The target is the toxin Doc from Actinomycetes, with the sequence: MHYLTLPQLLNLAERLGAAEVRDYGLLDSALARPQSSVFGQDAYPDVWQKAAALMESLARNHALVDGNKRLSWYATWVFLHLNGHPLDADFDVDEAEAFVLDVCQGALDVPKIAAQLPRFAR

The starting binder is an antibody Fv, with the sequence: VH: EVQLVQSGAEVKKPGDSLKISCKGSGYTFTDYWIGWVRQKPGKGLEWMGIIDPKTSSARYSPSSLGQVSISVDKSISTAYLQWSSLKASDTAMYYCARADQSNKWAPFIMHFDYWGQGTLVTVSS VL: QSVLTQPPSVSAAPGQKVTISCSGSNSNIRGSYVSWYQQLPETAPKLLIYENNKRHSGIPDRFSGSKSGTSATLGITGLQTGDEADYYCGTSDIDLNADVFGTGTKVTVL

Predicted starting complex, target first:
């Protein structure tokens, strides 16, 4: 399992033109969530649930001044690429935007985010 | 027809300033990013940096950061590469190239679909 | 920028096939998409393959691309004298925060 680092996440934010950080600790917290454990067991045991936990945290924790939606999507798919699940570059942009908005608004929990992410994979 | 037309060849001395241009036509200029790629004599392609014409936000390779400036004038669909003080080691062919960024949700997908003809810059005493 | 390594040259007779490797790392080939460019002598580069394996408009199907792990491959079948050129892989690198090109491969048609 390959995990994103804070320097990598900051580079992704810069690519989006969203490099103004409100709270670096919230970026760290989002990066740590996929590796978290509950009673000595992996809280997110598969790659899709790990990706969903990362996405939910970045979409909702407001670590950046602007661009949290785009970073949540972008960072999630870089994580999935590193772990063998590339984004289909011909994905439906309108569906992706609607999905990210649902995540930002709290309309989807981690299991539901994890169930939907494979729709965009190649 | 998509075209990127670059300014003509330049012969300069070390210490001279220079600004070369790349004018896009046949497409909506602000929908695509413009990258700059150099090729020193007998060498391979080297990515120098890229600019988003909508925001004027530029990123640079580690070797280009602080050495060149990338800018754009979207009112005339033109991107620029600029040196304040040329060195002999800046002798190279310089290409501009269009990057497909029409999909805003996939900015890490980067490929250069159309290229300018190149601007040869020669810096010698 | 030598983070993407290619063989310096490959050669074959007309009608044969060649493959060109591009070796990288997790921060570039594994985590991003690969493109391939052809540079004919004294001309600008031309896009052949994007998104690992998709051919750009007008590129014949004897050009193909693939990616596995930290490596990518360009294949050319039915080699023609007009294919004699330099070939470059390209991808993004999330550690360098930059795009990178491979070292280049000269294809010679014997």
């Amino acid at each position: 399992m390959h995990y994103l680092t804070l320097p990598q996440l900051l580079n992704l934010a810069e690519r989006l033109g969203a490099a103004e950080v409100r709270d670096y600790g919230l970026l760290d917290s989002a990066l740590a969530r996929p590796q978290s454990s509950v009673f000595g067991q992996d809280a997110y045991p598969d790659v899709w649930q790990k990706a969903a936990a990362l996405m939910e945290s970045l979409a909702r924790n407001h670590a950046l001044v602007d661009g949290n939606k785009r970073l949540s999507w972008y960072a999630t798919w870089v994580f999935l690429h590193l772990n063998g699940h590339p984004l289909d570059a011909d994905f439906d942009v309108d569906e992706a935007e609607a999905f990210v908005l649902d995540v930002c608004q709290g309309a989807l929990d981690v299991p539901k985010i994890a169930a939907q992410l494979p729709r965009f994979a190649r | 027809e998509v075209q990127l037309v670059q300014s003509g060849a330049e012969v300069k001395k070390p210490g001279d300033s220079l600004k070369i241009s790349c004018k896009g036509s046949g497409y909506t200029f602000t929908d695509y990013w413009i990258g700059w790629v150099r090729q020193k004599p007998g060498k391979g392609l080297e990515w120098m940096g890229i600019i988003d014409p909508k925001t004027s936000s530029a990123r640079y390779s580690p070797s280009s950061l602080g050495q060149v400036s990338i800018s754009v004038d979207k009112s005339i669909s033109t991107a620029y590469l600029q040196w304040s003080s040329l060195k002999a080691s800046d002798t190279a062919m310089y290409y501009c190239a269009r990057a497909d960024q029409s999909n805003k949700w996939a900015p890490f997908i980067m490929h250069f679909d159309y290229w300018g003809q190149g601007t040869l810059v020669t810096v010698s005493s | 920028q030598s983070v993407l390594t290619q063989p310096p040259s490959v050669s074959a007779a007309p009608g044969q096939k060649v493959t060109i490797s591009c070796s990288g790392s997790n921060s570039n080939i594994r985590g991003s998409y690969v493109s391939w460019y052809q540079q004919l002598p004294e001309t600008a580069p031309k896009l052949l393959i994007y998104e690992n394996n998709k051919r750009h408009s007008g590129i014949p199907d004897r050009f193909s691309g693939s990616k596995s792990g930290t490596s990518a491959t360009l294949g050319i079948t039915g080699l023609q004298t007009g294919d004699e050129a330099d070939y470059y892989c390209g991808t993004s690198d999330i550690d360098l925060n930059a795009d990178v090109f491979g070292t280049g491969t000269k294809v010679t048609v014997l």

Numbering is sequential along each chain; binder residues carry the prefix VH or VL, and those without it belong to Doc. Every structure and binding outcome here is computed, and none comes from measurement.

The site is largely helical. VL CDR3 meets Q8, N11, L12 and E14, while VH CDR3 covers a partly aromatic patch, where VH W105 lies against R70, W73, F91, V93, E97 and V100. VL CDR1 rests on H81 and L82, and VL CDR2 faces the loop residues A89, D90 and R122.

The first round substitutes A to P at position 106 of VH, in CDR3, where the alanine only grazes L87 and F91. The variant is predicted to be a worse binder than the starting design, which is retained. The proline packs against Y74, and its neighbours rearrange: VH W105 gains W77 and L87 but loses R70 and a backbone hydrogen bond with W73, and VH N103 leaves F91. A rigid ring beside VH P107 probably reshapes the loop at the expense of its existing fit.

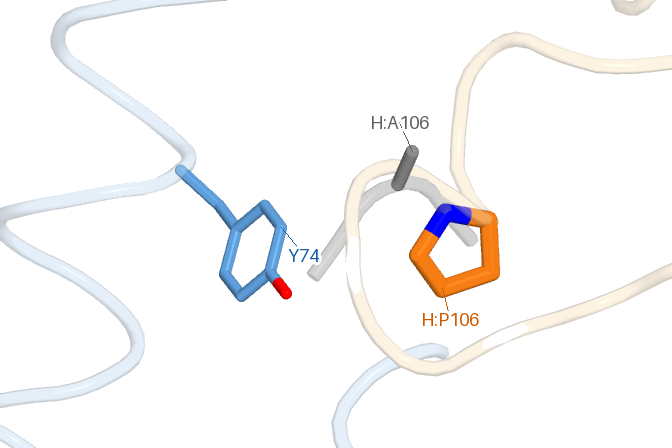
A to P at VH position 106 beside Y74, with the old binder laid onto the new pose, the old side chain gray, the new one orange and the target blue. The close-ups each come from a single predicted structure, whose polar contacts are dashed; the text counts only contacts that most of the models share.

The second round makes Y to A at position 33 of VL, in CDR1. The tyrosine lies against H81 and hydrogen-bonds to the backbone of L87. Grafting this substitution onto the best design so far loosens its predicted grip, and it is dropped. Alanine makes no lasting contact with Doc, and VH F108 stops packing against Y74. A methyl group seems too short to reach the target from here.

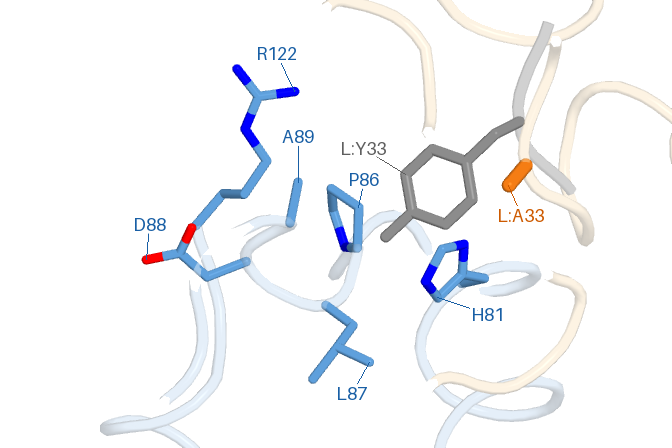
Y to A at VL position 33, with H81, L87 and R122.

Next comes I to K at position 94 of VL, in CDR3, where the isoleucine packs against Q8 and L12 and shares a backbone hydrogen bond with N11. Versus the best design so far, the variant is expected to be by far the weaker binder, and it is discarded. No reliable pose emerges, so the lysine's contacts are unknown. Placing a charge against the nonpolar L12 is one plausible cost.

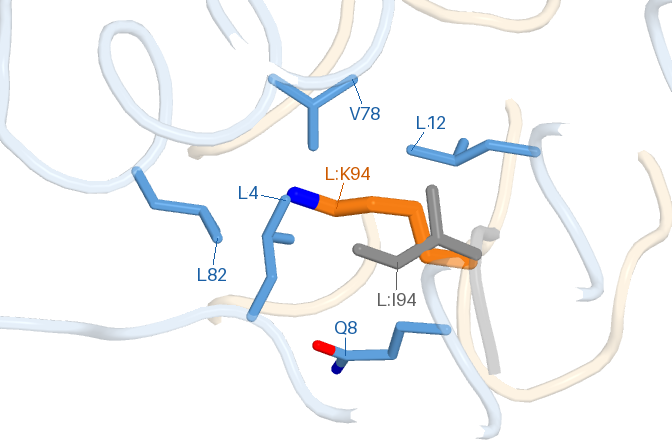
I to K at VL position 94, with the variant laid onto the earlier design's pose near L4, Q8, L12, V78 and L82.

The fourth round substitutes D to Y at position 95 of VL. The aspartate hydrogen-bonds to Q8 and has a backbone hydrogen bond with N11. Carrying the tyrosine, the binder is severely impaired in modelled binding relative to the best design so far, so the aspartate stays. This variant also cannot be placed on Doc with confidence. A bulky ring may be unable to preserve the close polar pairing of a short carboxylate.

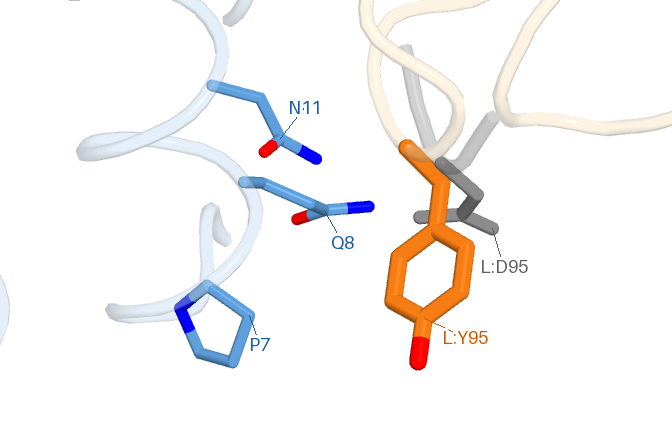
D to Y at VL position 95, with P7, Q8 and N11.

The fifth round makes K to Y at position 54 of VL, in CDR2. The lysine forms a salt bridge with D90 but also sits near the like charge of R122. For this variant, computed affinity declines, and the lysine is kept. The tyrosine lies against R122, the salt bridge disappears, and VH W105 loses contact with R70. Pairing with D90 appears to be worth more than the new packing and the relief from repulsion.

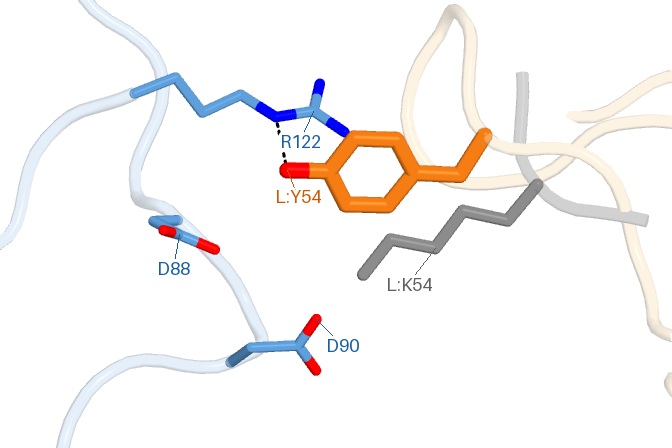
K to Y at VL position 54, with D88, D90 and R122.

The sixth round returns to the tyrosine that contacts H81 and the L87 backbone, with Y to N at position 33 of VL. Against the best design so far, the variant roughly ties on predicted affinity and is not adopted. Asparagine merely brushes H81 and, like alanine, gives up both the L87 hydrogen bond and the packing of VH F108 against Y74. Its longer, polar side chain may suit H81 better than a methyl does, but the contacts do not fully explain the tie.

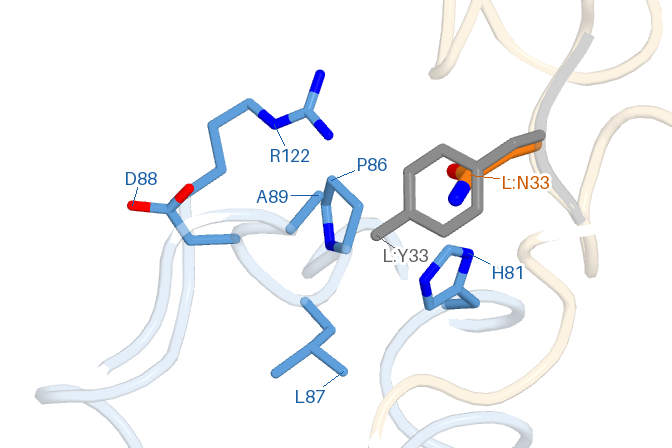
Y to N at VL position 33, with H81, L87 and R122.

The seventh round substitutes R to Y at position 30 of VL, where the CDR1 arginine rests on L82. The variant is modelled as a worse binder than the best design so far and is set aside. The tyrosine keeps L82 and adds H2, while VH W105 loses V100. The added contact may come at the price of a small shift in the aromatic patch.

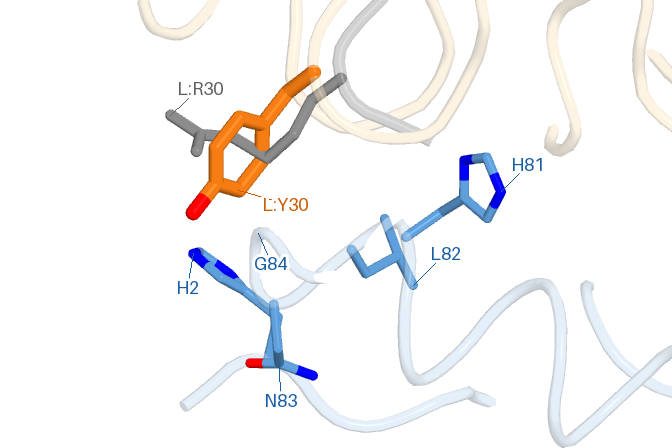
R to Y at VL position 30, with H2, H81 and L82.

The eighth round makes K to R at position 104 of VH, a CDR3 lysine with no persistent contact with Doc. Introducing it into the best design so far leaves the predicted grip essentially unchanged, and the lysine remains. The arginine gains a backbone hydrogen bond with Y74 but approaches the positive charge of R70, and these effects may cancel.

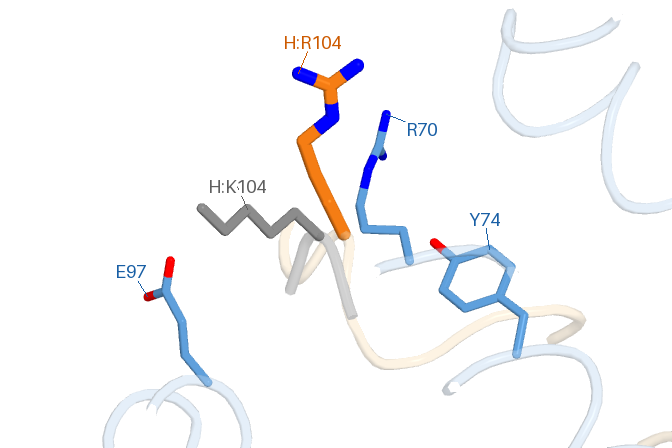
K to R at VH position 104, with R70, Y74 and E97.

The ninth round substitutes G to A at position 31 of VL, in CDR1, where the glycine only skims H81 and L82. Versus the best design so far, which is still the starting one, the variant is predicted to be the stronger binder, and it is carried forward. The alanine packs against L82 and, in this model, forms a backbone hydrogen bond with H81. Its methyl probably fills a small nonpolar gap, and it may also steady a loop that glycine leaves flexible.

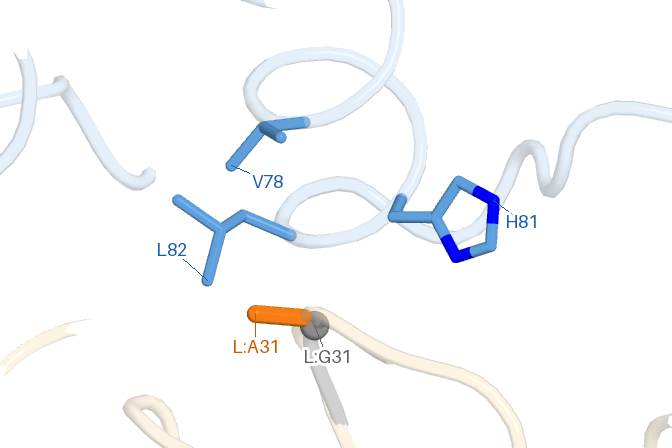
G to A at VL position 31, with V78, H81 and L82.

The tenth round adds N to D at position 52 of VL, where the CDR2 asparagine has no regular partner on Doc. With the aspartate, the binder is improved in computed binding over the best design so far and replaces it. The carboxylate forms a salt bridge with R122, and elsewhere VL N97 gains a hydrogen bond to R15. Since aspartate and asparagine are nearly the same size, the added charge is the likely cause.

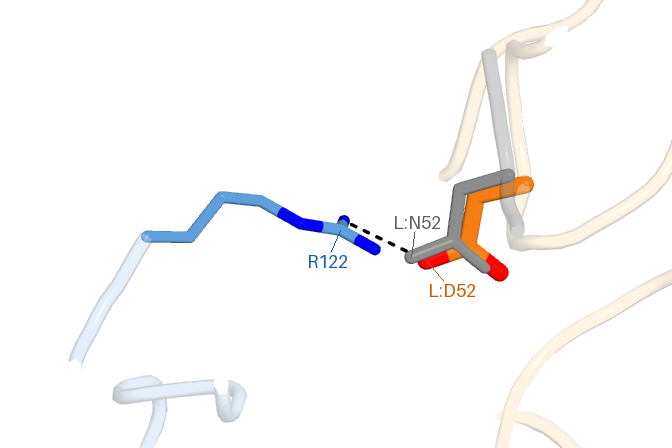
N to D at VL position 52, with R122.

With VL A31 and VL D52 in place, the eleventh round makes N to W at position 97 of VL. This CDR3 asparagine lies against N11 and hydrogen-bonds to E14 and R15. For this variant, predicted affinity declines steeply, and the asparagine is retained. Tryptophan packs against the same residues without the hydrogen bonds. VL D99 gains a salt bridge with R15, and Y74 gains a backbone hydrogen bond with VH A106 while losing VH P107. The indole probably covers charged groups without satisfying them.

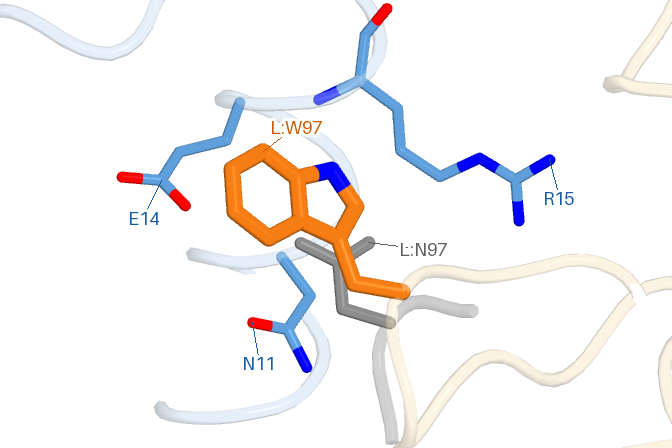
N to W at VL position 97, with N11, E14 and R15.

The twelfth round substitutes S to R at position 32 of VL, a CDR1 serine in faint contact with H81. The variant draws about level with the best design so far on modelled affinity and is not taken up. The arginine only grazes V78 and H81. Elsewhere VL R30 reaches H2, and R15 trades its hydrogen bonds with VL S92 and VL N97 for a salt bridge with VL D99, so gains and losses seem to balance.

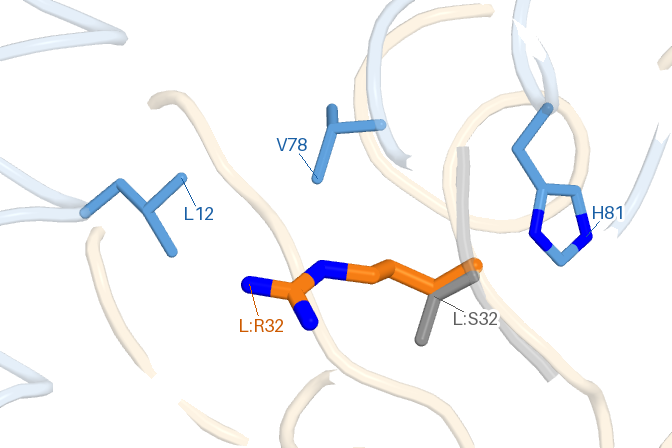
S to R at VL position 32, with L12, V78 and H81.

The thirteenth round makes A to K at position 31 of VL, replacing the alanine that sits against L82. The variant is computed to be a far worse binder than the best design so far and is rejected. The lysine contacts V78 as well as L82, and VH F108 reaches L12, but VL E51 loses its backbone hydrogen bond with R122. A long, charged side chain probably fits poorly in this small nonpolar space.

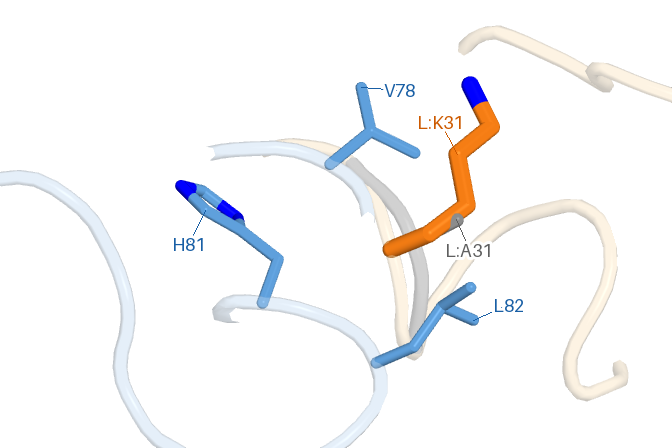
A to K at VL position 31, with V78, H81 and L82.

The fourteenth round replaces the same alanine beside L82, with A to Y at position 31 of VL. Grafted onto the best design so far, it greatly loosens the predicted grip, and the alanine stays. The tyrosine packs against V78 and L82, hydrogen-bonds to R15 and has a backbone hydrogen bond with H81. VL I94 gains contact with L12, but VL D95 loses its backbone hydrogen bond with N11. Because both a charged and a neutral large residue fare badly, size is the likeliest shared cause.

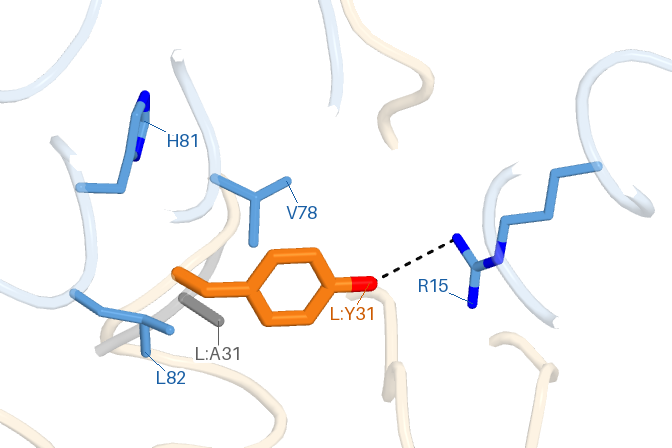
A to Y at VL position 31, with R15, V78, H81 and L82.

The best design overall combines G to A at position 31 and N to D at position 52, both in VL. Its interface is modelled with confidence, and it is predicted to bind far better than the start. Its sequence is: VH: EVQLVQSGAEVKKPGDSLKISCKGSGYTFTDYWIGWVRQKPGKGLEWMGIIDPKTSSARYSPSSLGQVSISVDKSISTAYLQWSSLKASDTAMYYCARADQSNKWAPFIMHFDYWGQGTLVTVSS VL: QSVLTQPPSVSAAPGQKVTISCSGSNSNIRASYVSWYQQLPETAPKLLIYEDNKRHSGIPDRFSGSKSGTSATLGITGLQTGDEADYYCGTSDIDLNADVFGTGTKVTVL

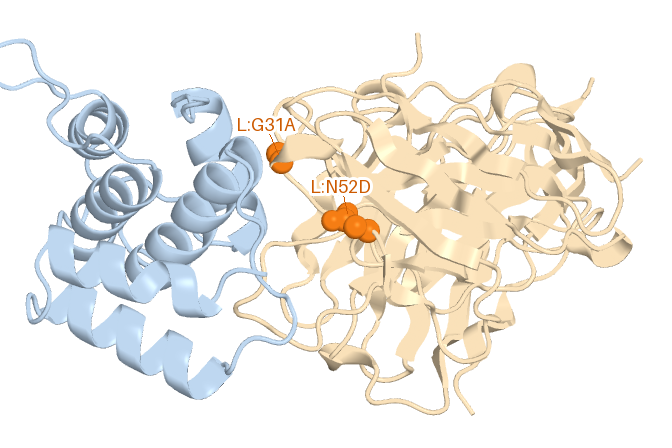
The final complex, with Doc pale blue, the binder pale orange and the side chains that differ from the start as orange spheres.

The predictions favor a binder that keeps VH W105 against the patch around W73 and F91, the nonpolar VL I94 beside Q8, and the short polar VL D95 and VL N97 along Q8, N11, E14 and R15. In VL CDR2 they favor complementary charges, with aspartate at 52 facing R122 and lysine at 54 facing D90. In VL CDR1 they prefer alanine at 31 against L82, arginine over tyrosine at 30, and tyrosine or asparagine over alanine at 33. Arginine is tolerated without benefit at VH 104 and VL 32. They disfavor proline at VH 106, lysine at VL 94 and bulky side chains at VL 31, 95 and 97: on this surface, matching size and charge appears to matter more than touching additional residues.